# Editing a minibinder against an Aeromonas Arm DNA-binding domain

One lysine stood out on the strands of the target, an Arm DNA-binding domain-containing protein from Aeromonas (the sequence may cover only one domain). The starting design, a helical minibinder of 92 residues, met its side chain with acidic groups and its backbone with hydrogen bonds.

Target sequence: MPSTDITARQAKWSGKPNGDKLADEKGLFLLVNKSGKYWKLKYRHGGKEKKLALGVYPEVSLREARAKRDEARRVIAEGIDPGTIN

Starting binder: SKELRRKFEKFINGLISDRNDPNSIDDDDITQRAFETLQELIKIGSPDVRRRSERVYDELPKKAPQLNTDDTIKYLEKAFEKIRPLVEEVLN

Predicted starting complex, target first:
């Protein structure tokens, strides 16, 4: 927990145009690029790997991102694509 | 050049295929290919192609991470379709 939160705060963009990914657990990761730091969830639906946008760090904290990840995973477990809700 | 047009069309056709094929490549590859295609357009395109491509290249790191996969694909299709007439005009 402390190292992951510190890692998110201190993460620096490497210069890769597509950004750098800092993985958490259960498909959650932080995408770091020249524009900022973005929480995303990697998941599968209909045989296709997809990403869900969960918000912008630090406005969305690690704890909040994990809560959003867990809710999305419940939706996925029910067979619903969380990327189509809203 | 004809090579630039071929690469541009390959990317666009790949986006359409990815939407319609449930076992297609993941969206990390899609955004990477978009960056690579835009870099080519910036490097060897006309001034109009370069200017429009630079705008998309600069916008993509802010826009795409805030979109779900399906919306990223739609955004890229829309953005590249605006570039298409400039590519065809210069290379005819």

That lysine was target K51, part of a lysine-rich surface that also included K21, K34, K40, K48 and K50. All structures and binding effects described here were predicted by computation, not measured. Each variant was compared with the parent sequence, the best design at that point, and every edit was made in the binder.

## R19→M and A64→M

With R19→M in a loop and A64→M in helix 3, computed binding stayed about level. Before and after, these positions only grazed target K48 and K40, respectively, so the methionines apparently found little to pack against. Binder D18 lost its backbone hydrogen bond to target K48, and binder D26 its packing on target E49. Neither edit was kept.

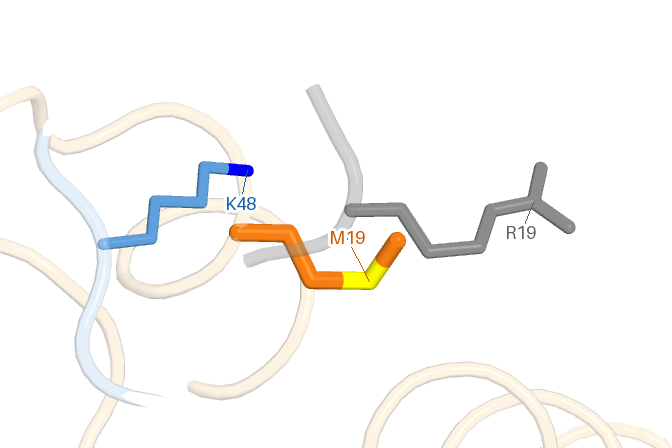
R19→M beside target K48, with the old side chain in gray, the new one in orange and the target residue in blue. Here and below, any dashes link polar atoms that lie close in one sampled model; the description keeps to bonds found in a majority of the models.

## F35→Y and A64→M

Pairing F35→Y in helix 2 with A64→M was expected neither to help nor to hurt. The tyrosine lay against target P17 and N18, as the phenylalanine had, and its hydroxyl added a hydrogen bond to the P17 backbone. Binder M64 again only brushed target K40. The parent sequence stayed as it was.

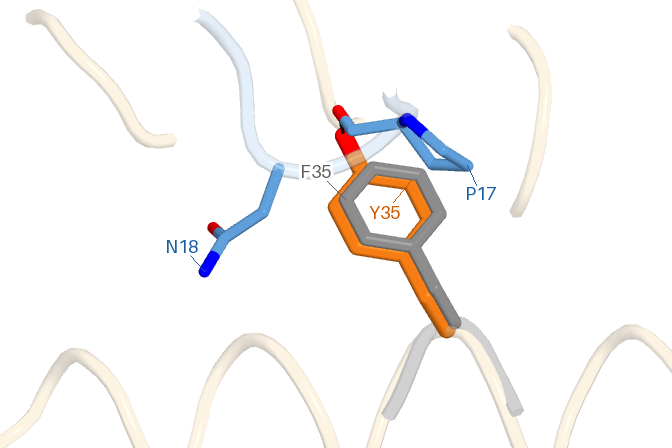
F35→Y with target P17 and N18.

## D27→E and F35→Y

Together, D27→E and F35→Y in helix 2 were predicted to stabilize the complex. Binder Y35 packed against target P17 and hydrogen-bonded to its backbone, though it no longer rested on N18. Binder D27 had packed against target K51 and formed a salt bridge with it, whereas the longer E27 only skimmed K40 and K51. These changes, mostly losses, did not explain the gain, and neither edit could be credited alone. Both entered the parent sequence.

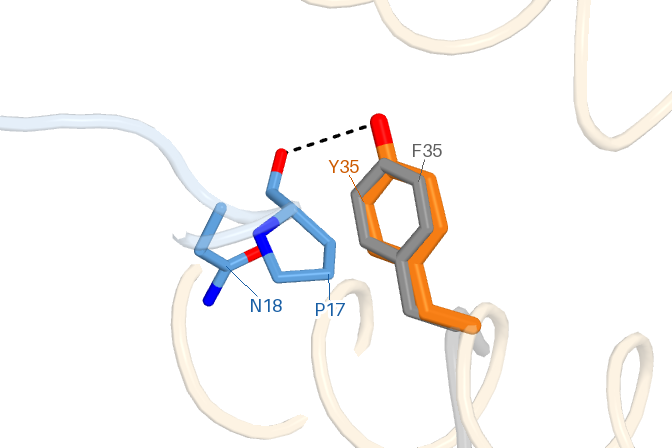
Target P17 and N18 around the F35→Y edit.

## Y35→F and L67→N

Computed binding went down sharply with Y35→F and the loop edit L67→N, and both were dropped. The variant could not be placed reliably on the target. In the parent sequence, binder Y35 had engaged target P17, while L67 had bonded to target K40 through its backbone. Asparagine has the same backbone atoms, so the leucine side chain may have helped shape the loop, though its role was not isolated.

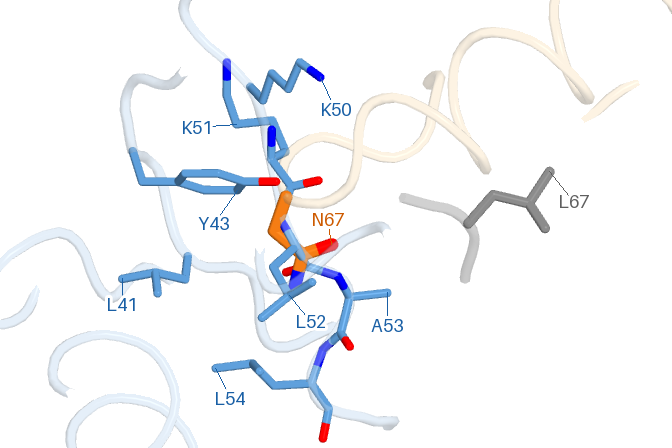
L67→N laid onto the parent's pose, near target L41, Y43 and K50 through L54.

## D21→N and Y35→F

The loop edit D21→N, made with Y35→F, left the modelled interaction about as strong as before. Position 21 had no lasting contact with the target in either form. Binder F35 still packed against target P17 but lacked the hydroxyl to bond to its backbone, suggesting that this bond was dispensable. Binder P22 gained packing on target K48. The edits were not carried forward.

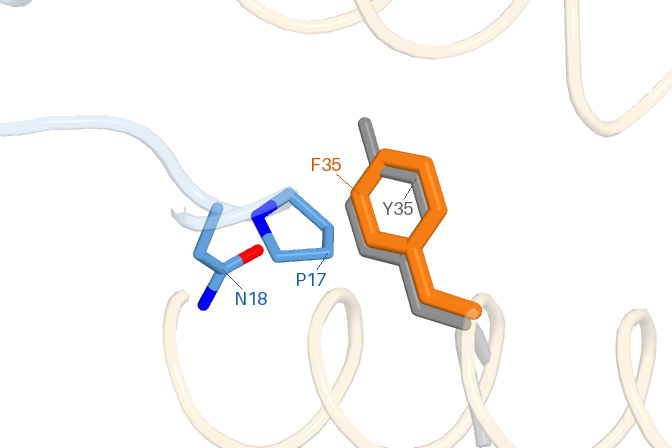
Y35→F next to target P17 and N18.

## Y35→F and K43→E

Y35→F and K43→E, both in helix 2, made little difference to computed binding and were not kept. The ring at 35 again stayed on target P17 without the hydrogen bond, and binder R19 gained a backbone hydrogen bond to target K48. Extra negative charge might suit a lysine-rich target, but neither lysine nor glutamate at 43 made steady contact with it.

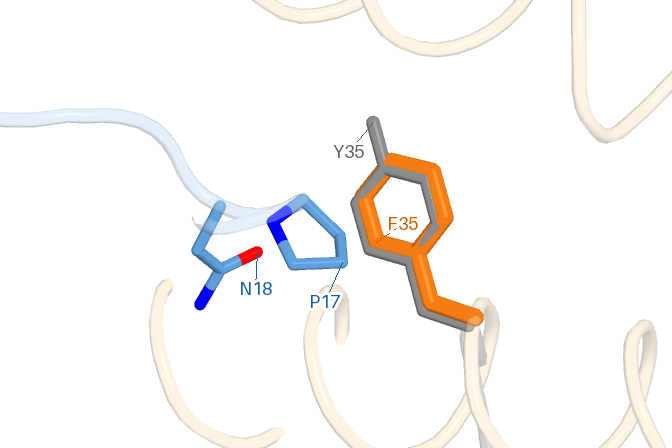
The Y35→F edit, shown with target P17 and N18.

## E27→D and K62→A

The predicted stability of the complex hardly moved with E27→D in helix 2 and K62→A in helix 3. Binder D27 recovered its salt bridge with target K51. Where binder K62 had only brushed target S35 and Y38, A62 made a backbone hydrogen bond to S35. Binder D18 and D26 gained salt bridges with target K48 and K51, respectively, while binder T31 lost its hydrogen bond to target N18. The added contacts brought no clear net benefit, and the parent sequence stood.

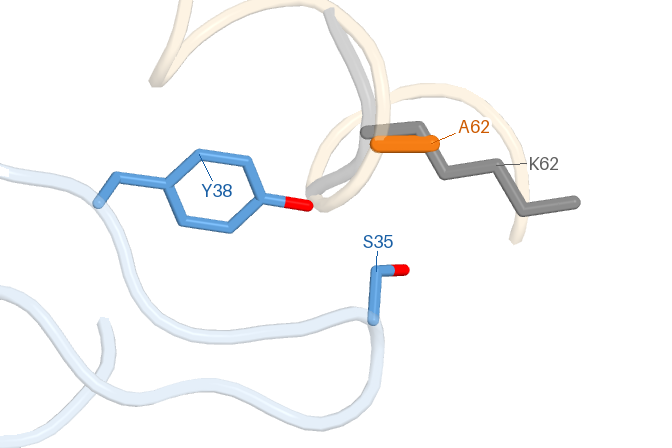
K62→A near target S35 and Y38.

## D28→N and P61→R

D28→N in helix 2 and P61→R in helix 3 were predicted to destabilize the complex severely. The neutral N28 kept a backbone hydrogen bond to target N18 but lost the aspartate's salt bridges with target K21 and K51. Binder R61 kept a backbone bond to target N33 but brought positive charge close to target K34, whose salt bridge with binder D58 disappeared. Binder Y35 also lost its bond to target P17. A poorer charge match was a plausible cause, as was the loss of proline's rigidity. Both edits were discarded.

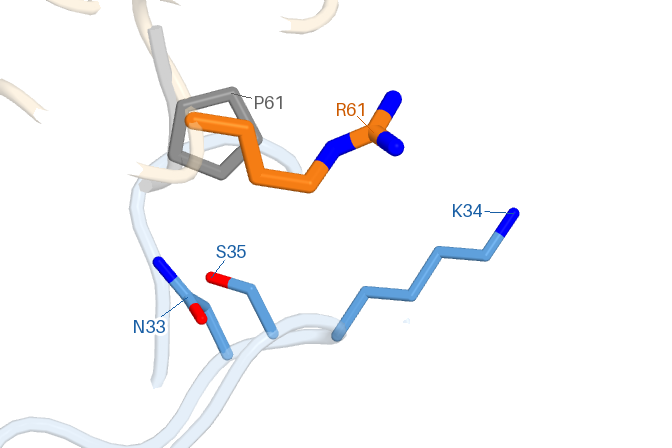
P61→R beside target N33, K34 and S35.

## Y35→F and D58→E

No appreciable effect on binding was expected from Y35→F with D58→E in helix 3. Glutamate preserved the aspartate's salt bridge with target K34, so that contact seemed to tolerate a longer side chain. Binder F35 once more packed against target P17 without a hydrogen bond. The parent sequence was unchanged.

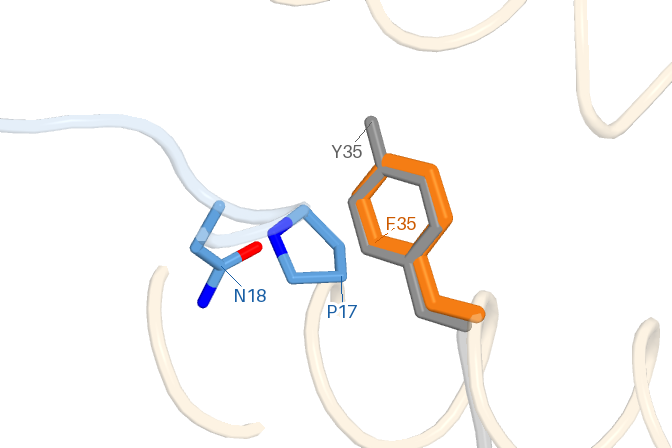
Target P17 and N18 alongside Y35→F.

## D58→Y and L67→K

The modelled interaction got much weaker with D58→Y and L67→K, and neither was retained. No dependable bound arrangement emerged from which to read new contacts. Tyrosine could not reproduce the salt bridge from binder D58 to target K34, and lysine put a positive charge where the binder backbone had bonded to target K40. Either could have mattered, although this was another large loss involving a polar replacement for L67.

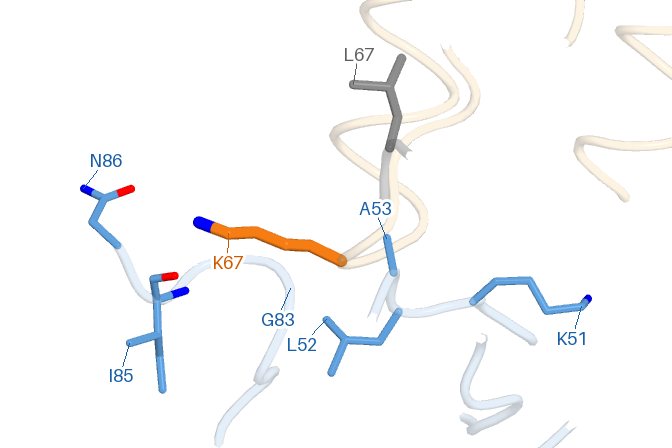
L67→K laid onto the parent's pose, near target K51, L52, A53 and G83.

## R19→K and Q66→M

Computed binding held roughly steady with R19→K in a loop and Q66→M in helix 3. Neither residue at 19 engaged the target consistently. Binder Q66 had rested against target Y38 and V56, whereas the similarly long, unbranched methionine kept only Y38. Elsewhere, binder D18 gained a salt bridge with target K48, and binder T31 lost its bond to target N18. The edits were set aside.

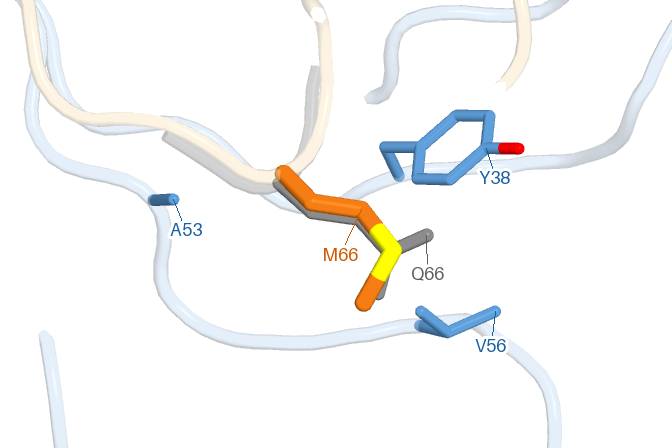
Q66→M with target Y38, A53 and V56.

## N68→G and T69→Q

N68→G in the loop and T69→Q in helix 4 were expected to hurt binding badly. Binder N68 had packed against target L52 and hydrogen-bonded to the backbones of A53 and G83, but glycine, with no side chain, made only glancing contact with K51 and A53. Binder Q69 kept the packing on target K50 and the backbone pairing with K51, yet lost threonine's side-chain bond to the K51 backbone. Short polar side chains probably fitted this exposed backbone closely, and glycine may also have loosened the loop. Neither edit was kept.

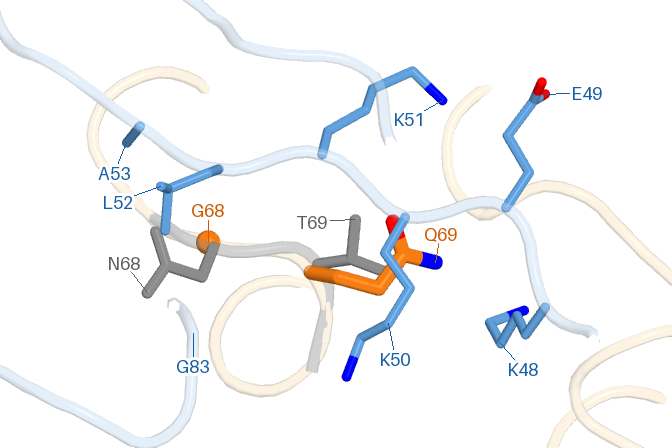
N68→G and T69→Q along target K50, K51, L52, A53 and G83.

## N23→F and D58→N

The modelled interaction got stronger with N23→F in a loop and D58→N in helix 3. Position 23 had no persistent target contact before or after, and N58 exchanged the salt bridge with target K34 for a hydrogen bond. Binder D21 and S24 gained hydrogen bonds to target K48, and binder D26 a salt bridge with target K51, while binder T31 lost its bond to target N18. The phenylalanine may have repositioned its loop, but the edits were not tested separately. Both joined the parent sequence.

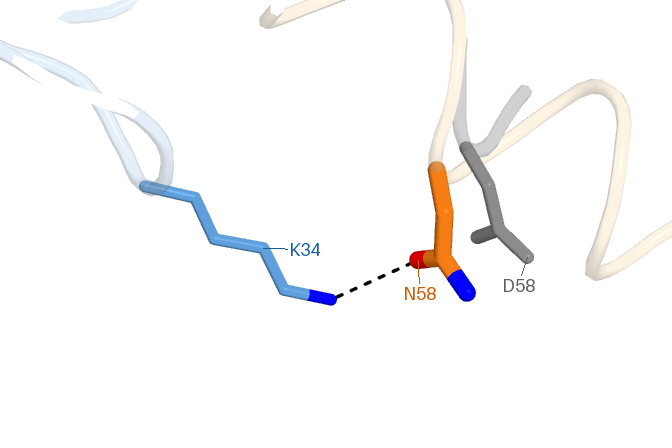
D58→N next to target K34.

## Y57→F and N68→H

With Y57→F in helix 3 and N68→H, computed binding went far down, and the parent sequence was retained. The variant's position on the target was too uncertain to assign contacts. Binder Y57 had only grazed target P17, whereas N68 had engaged target L52, A53 and G83. A bulkier ring at 68 therefore seemed the likelier cause, although an effect of removing the hydroxyl at 57 could not be excluded.

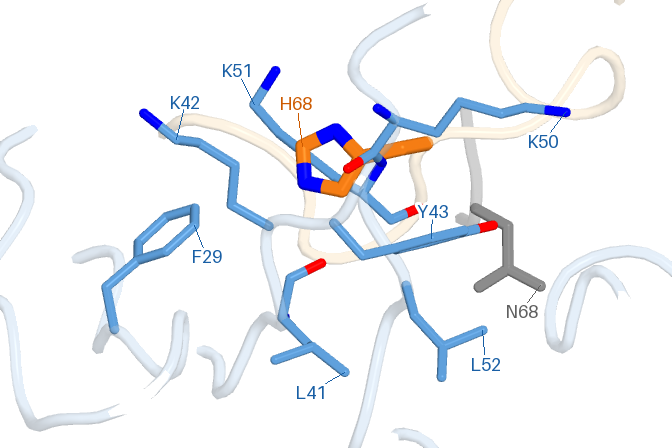
N68→H laid onto the parent's pose, among target F29, L41, Y43, K50, K51 and L52.

## L67→Q and N68→S

The neighbouring loop edits L67→Q and N68→S were predicted to destabilize the complex greatly and were dropped. The model gave no trustworthy placement for the variant. In the parent sequence, this loop had bonded to target K40, A53 and G83. Serine may have been too short to replace asparagine's bonds, and glutamine too polar to stand in for leucine.

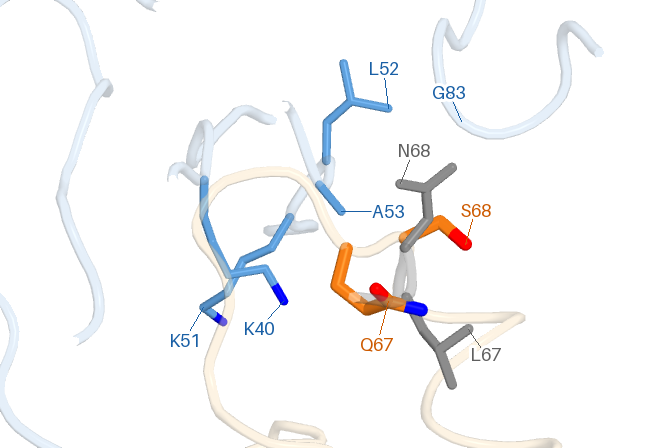
L67→Q and N68→S laid onto the parent's pose, with target K40, L52, A53 and G83.

## Y35→N and P65→W

Combining Y35→N in helix 2 with P65→W in helix 3 made the modelled interaction far weaker. Binder N35 lost the ring's hold on target P17 and N18. Binder W65 kept proline's packing on target L31 and Y38 and its backbone bond to K40, and also reached N33. Contacts shifted along helix 2, where binder D28 lost its bond to target N18 and its packing on K51. The missing ring, the bulk of tryptophan or both may have disturbed the fit. The edits were rejected.

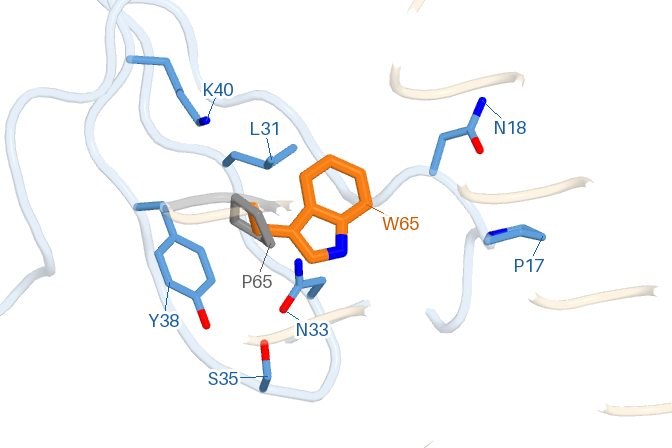
P65→W among target L31, N33, Y38 and K40.

## P61→K and Q66→V

P61→K and Q66→V, both in helix 3, were expected to hurt binding greatly. Binder K61 only brushed target N33, where proline had made a backbone hydrogen bond, and V66 packed against target Y38 but no longer V56. Binder D21 and S24 also lost bonds to target K48. Since M66 had given up V56 without clear cost, likelier causes were the change from proline to a positive residue or valine's poor fit in a helix. Neither edit was carried forward.

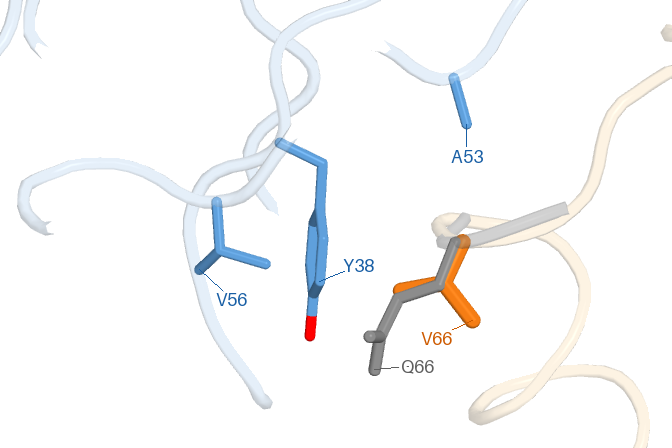
Q66→V beside target Y38, A53 and V56.

## N23→F, D27→E, F35→Y and D58→N together

The best design overall carried these four edits. Its computed binding was higher than that of the starting binder, and its interface was predicted with confidence.

Final binder: SKELRRKFEKFINGLISDRNDPFSIDEDDITQRAYETLQELIKIGSPDVRRRSERVYNELPKKAPQLNTDDTIKYLEKAFEKIRPLVEEVLN

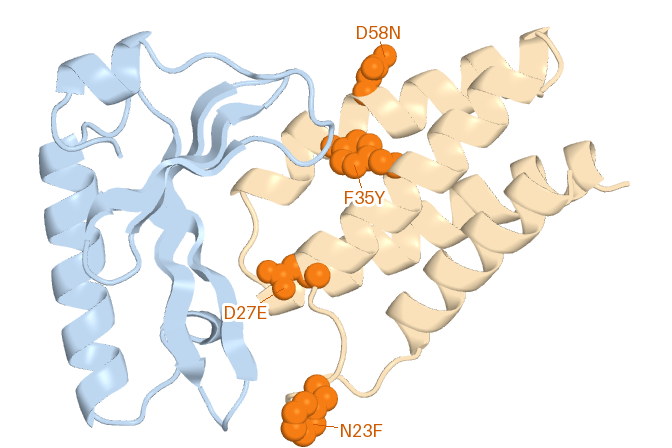
The whole final complex, with the target in pale blue, the binder in pale orange and the side chains that differ from the start as orange spheres.

The predictions favored acidic binder residues facing the target's lysines. In the final model, binder D26, E27 and D28 formed salt bridges with target K51, D28 also reached K21, and D70 paired with K50. Binder D21 and S24 hydrogen-bonded to target K48, possibly helped by F23. Position 58 accepted aspartate, glutamate or asparagine opposite target K34, so a neutral hydrogen-bonding partner appeared sufficient there.

They also favored an aromatic ring at binder position 35, either phenylalanine or tyrosine, against target P17. The preferred helix 3 had proline at 61 beside target N33, proline at 65 against target L31 and Y38, and glutamine or methionine at 66 against Y38. The next stretch looked especially sensitive, with a hydrophobic L67 followed by the short polar N68 and T69, which bonded to the target's backbone.

Because edits came in pairs, no large loss could be assigned to one residue. Within that limit, the predictions favored leaving binder L67, N68 and T69 intact, and avoiding a neutral residue at 28, a positive one at 61, a bulky one at 65 or the loss of the ring at 35.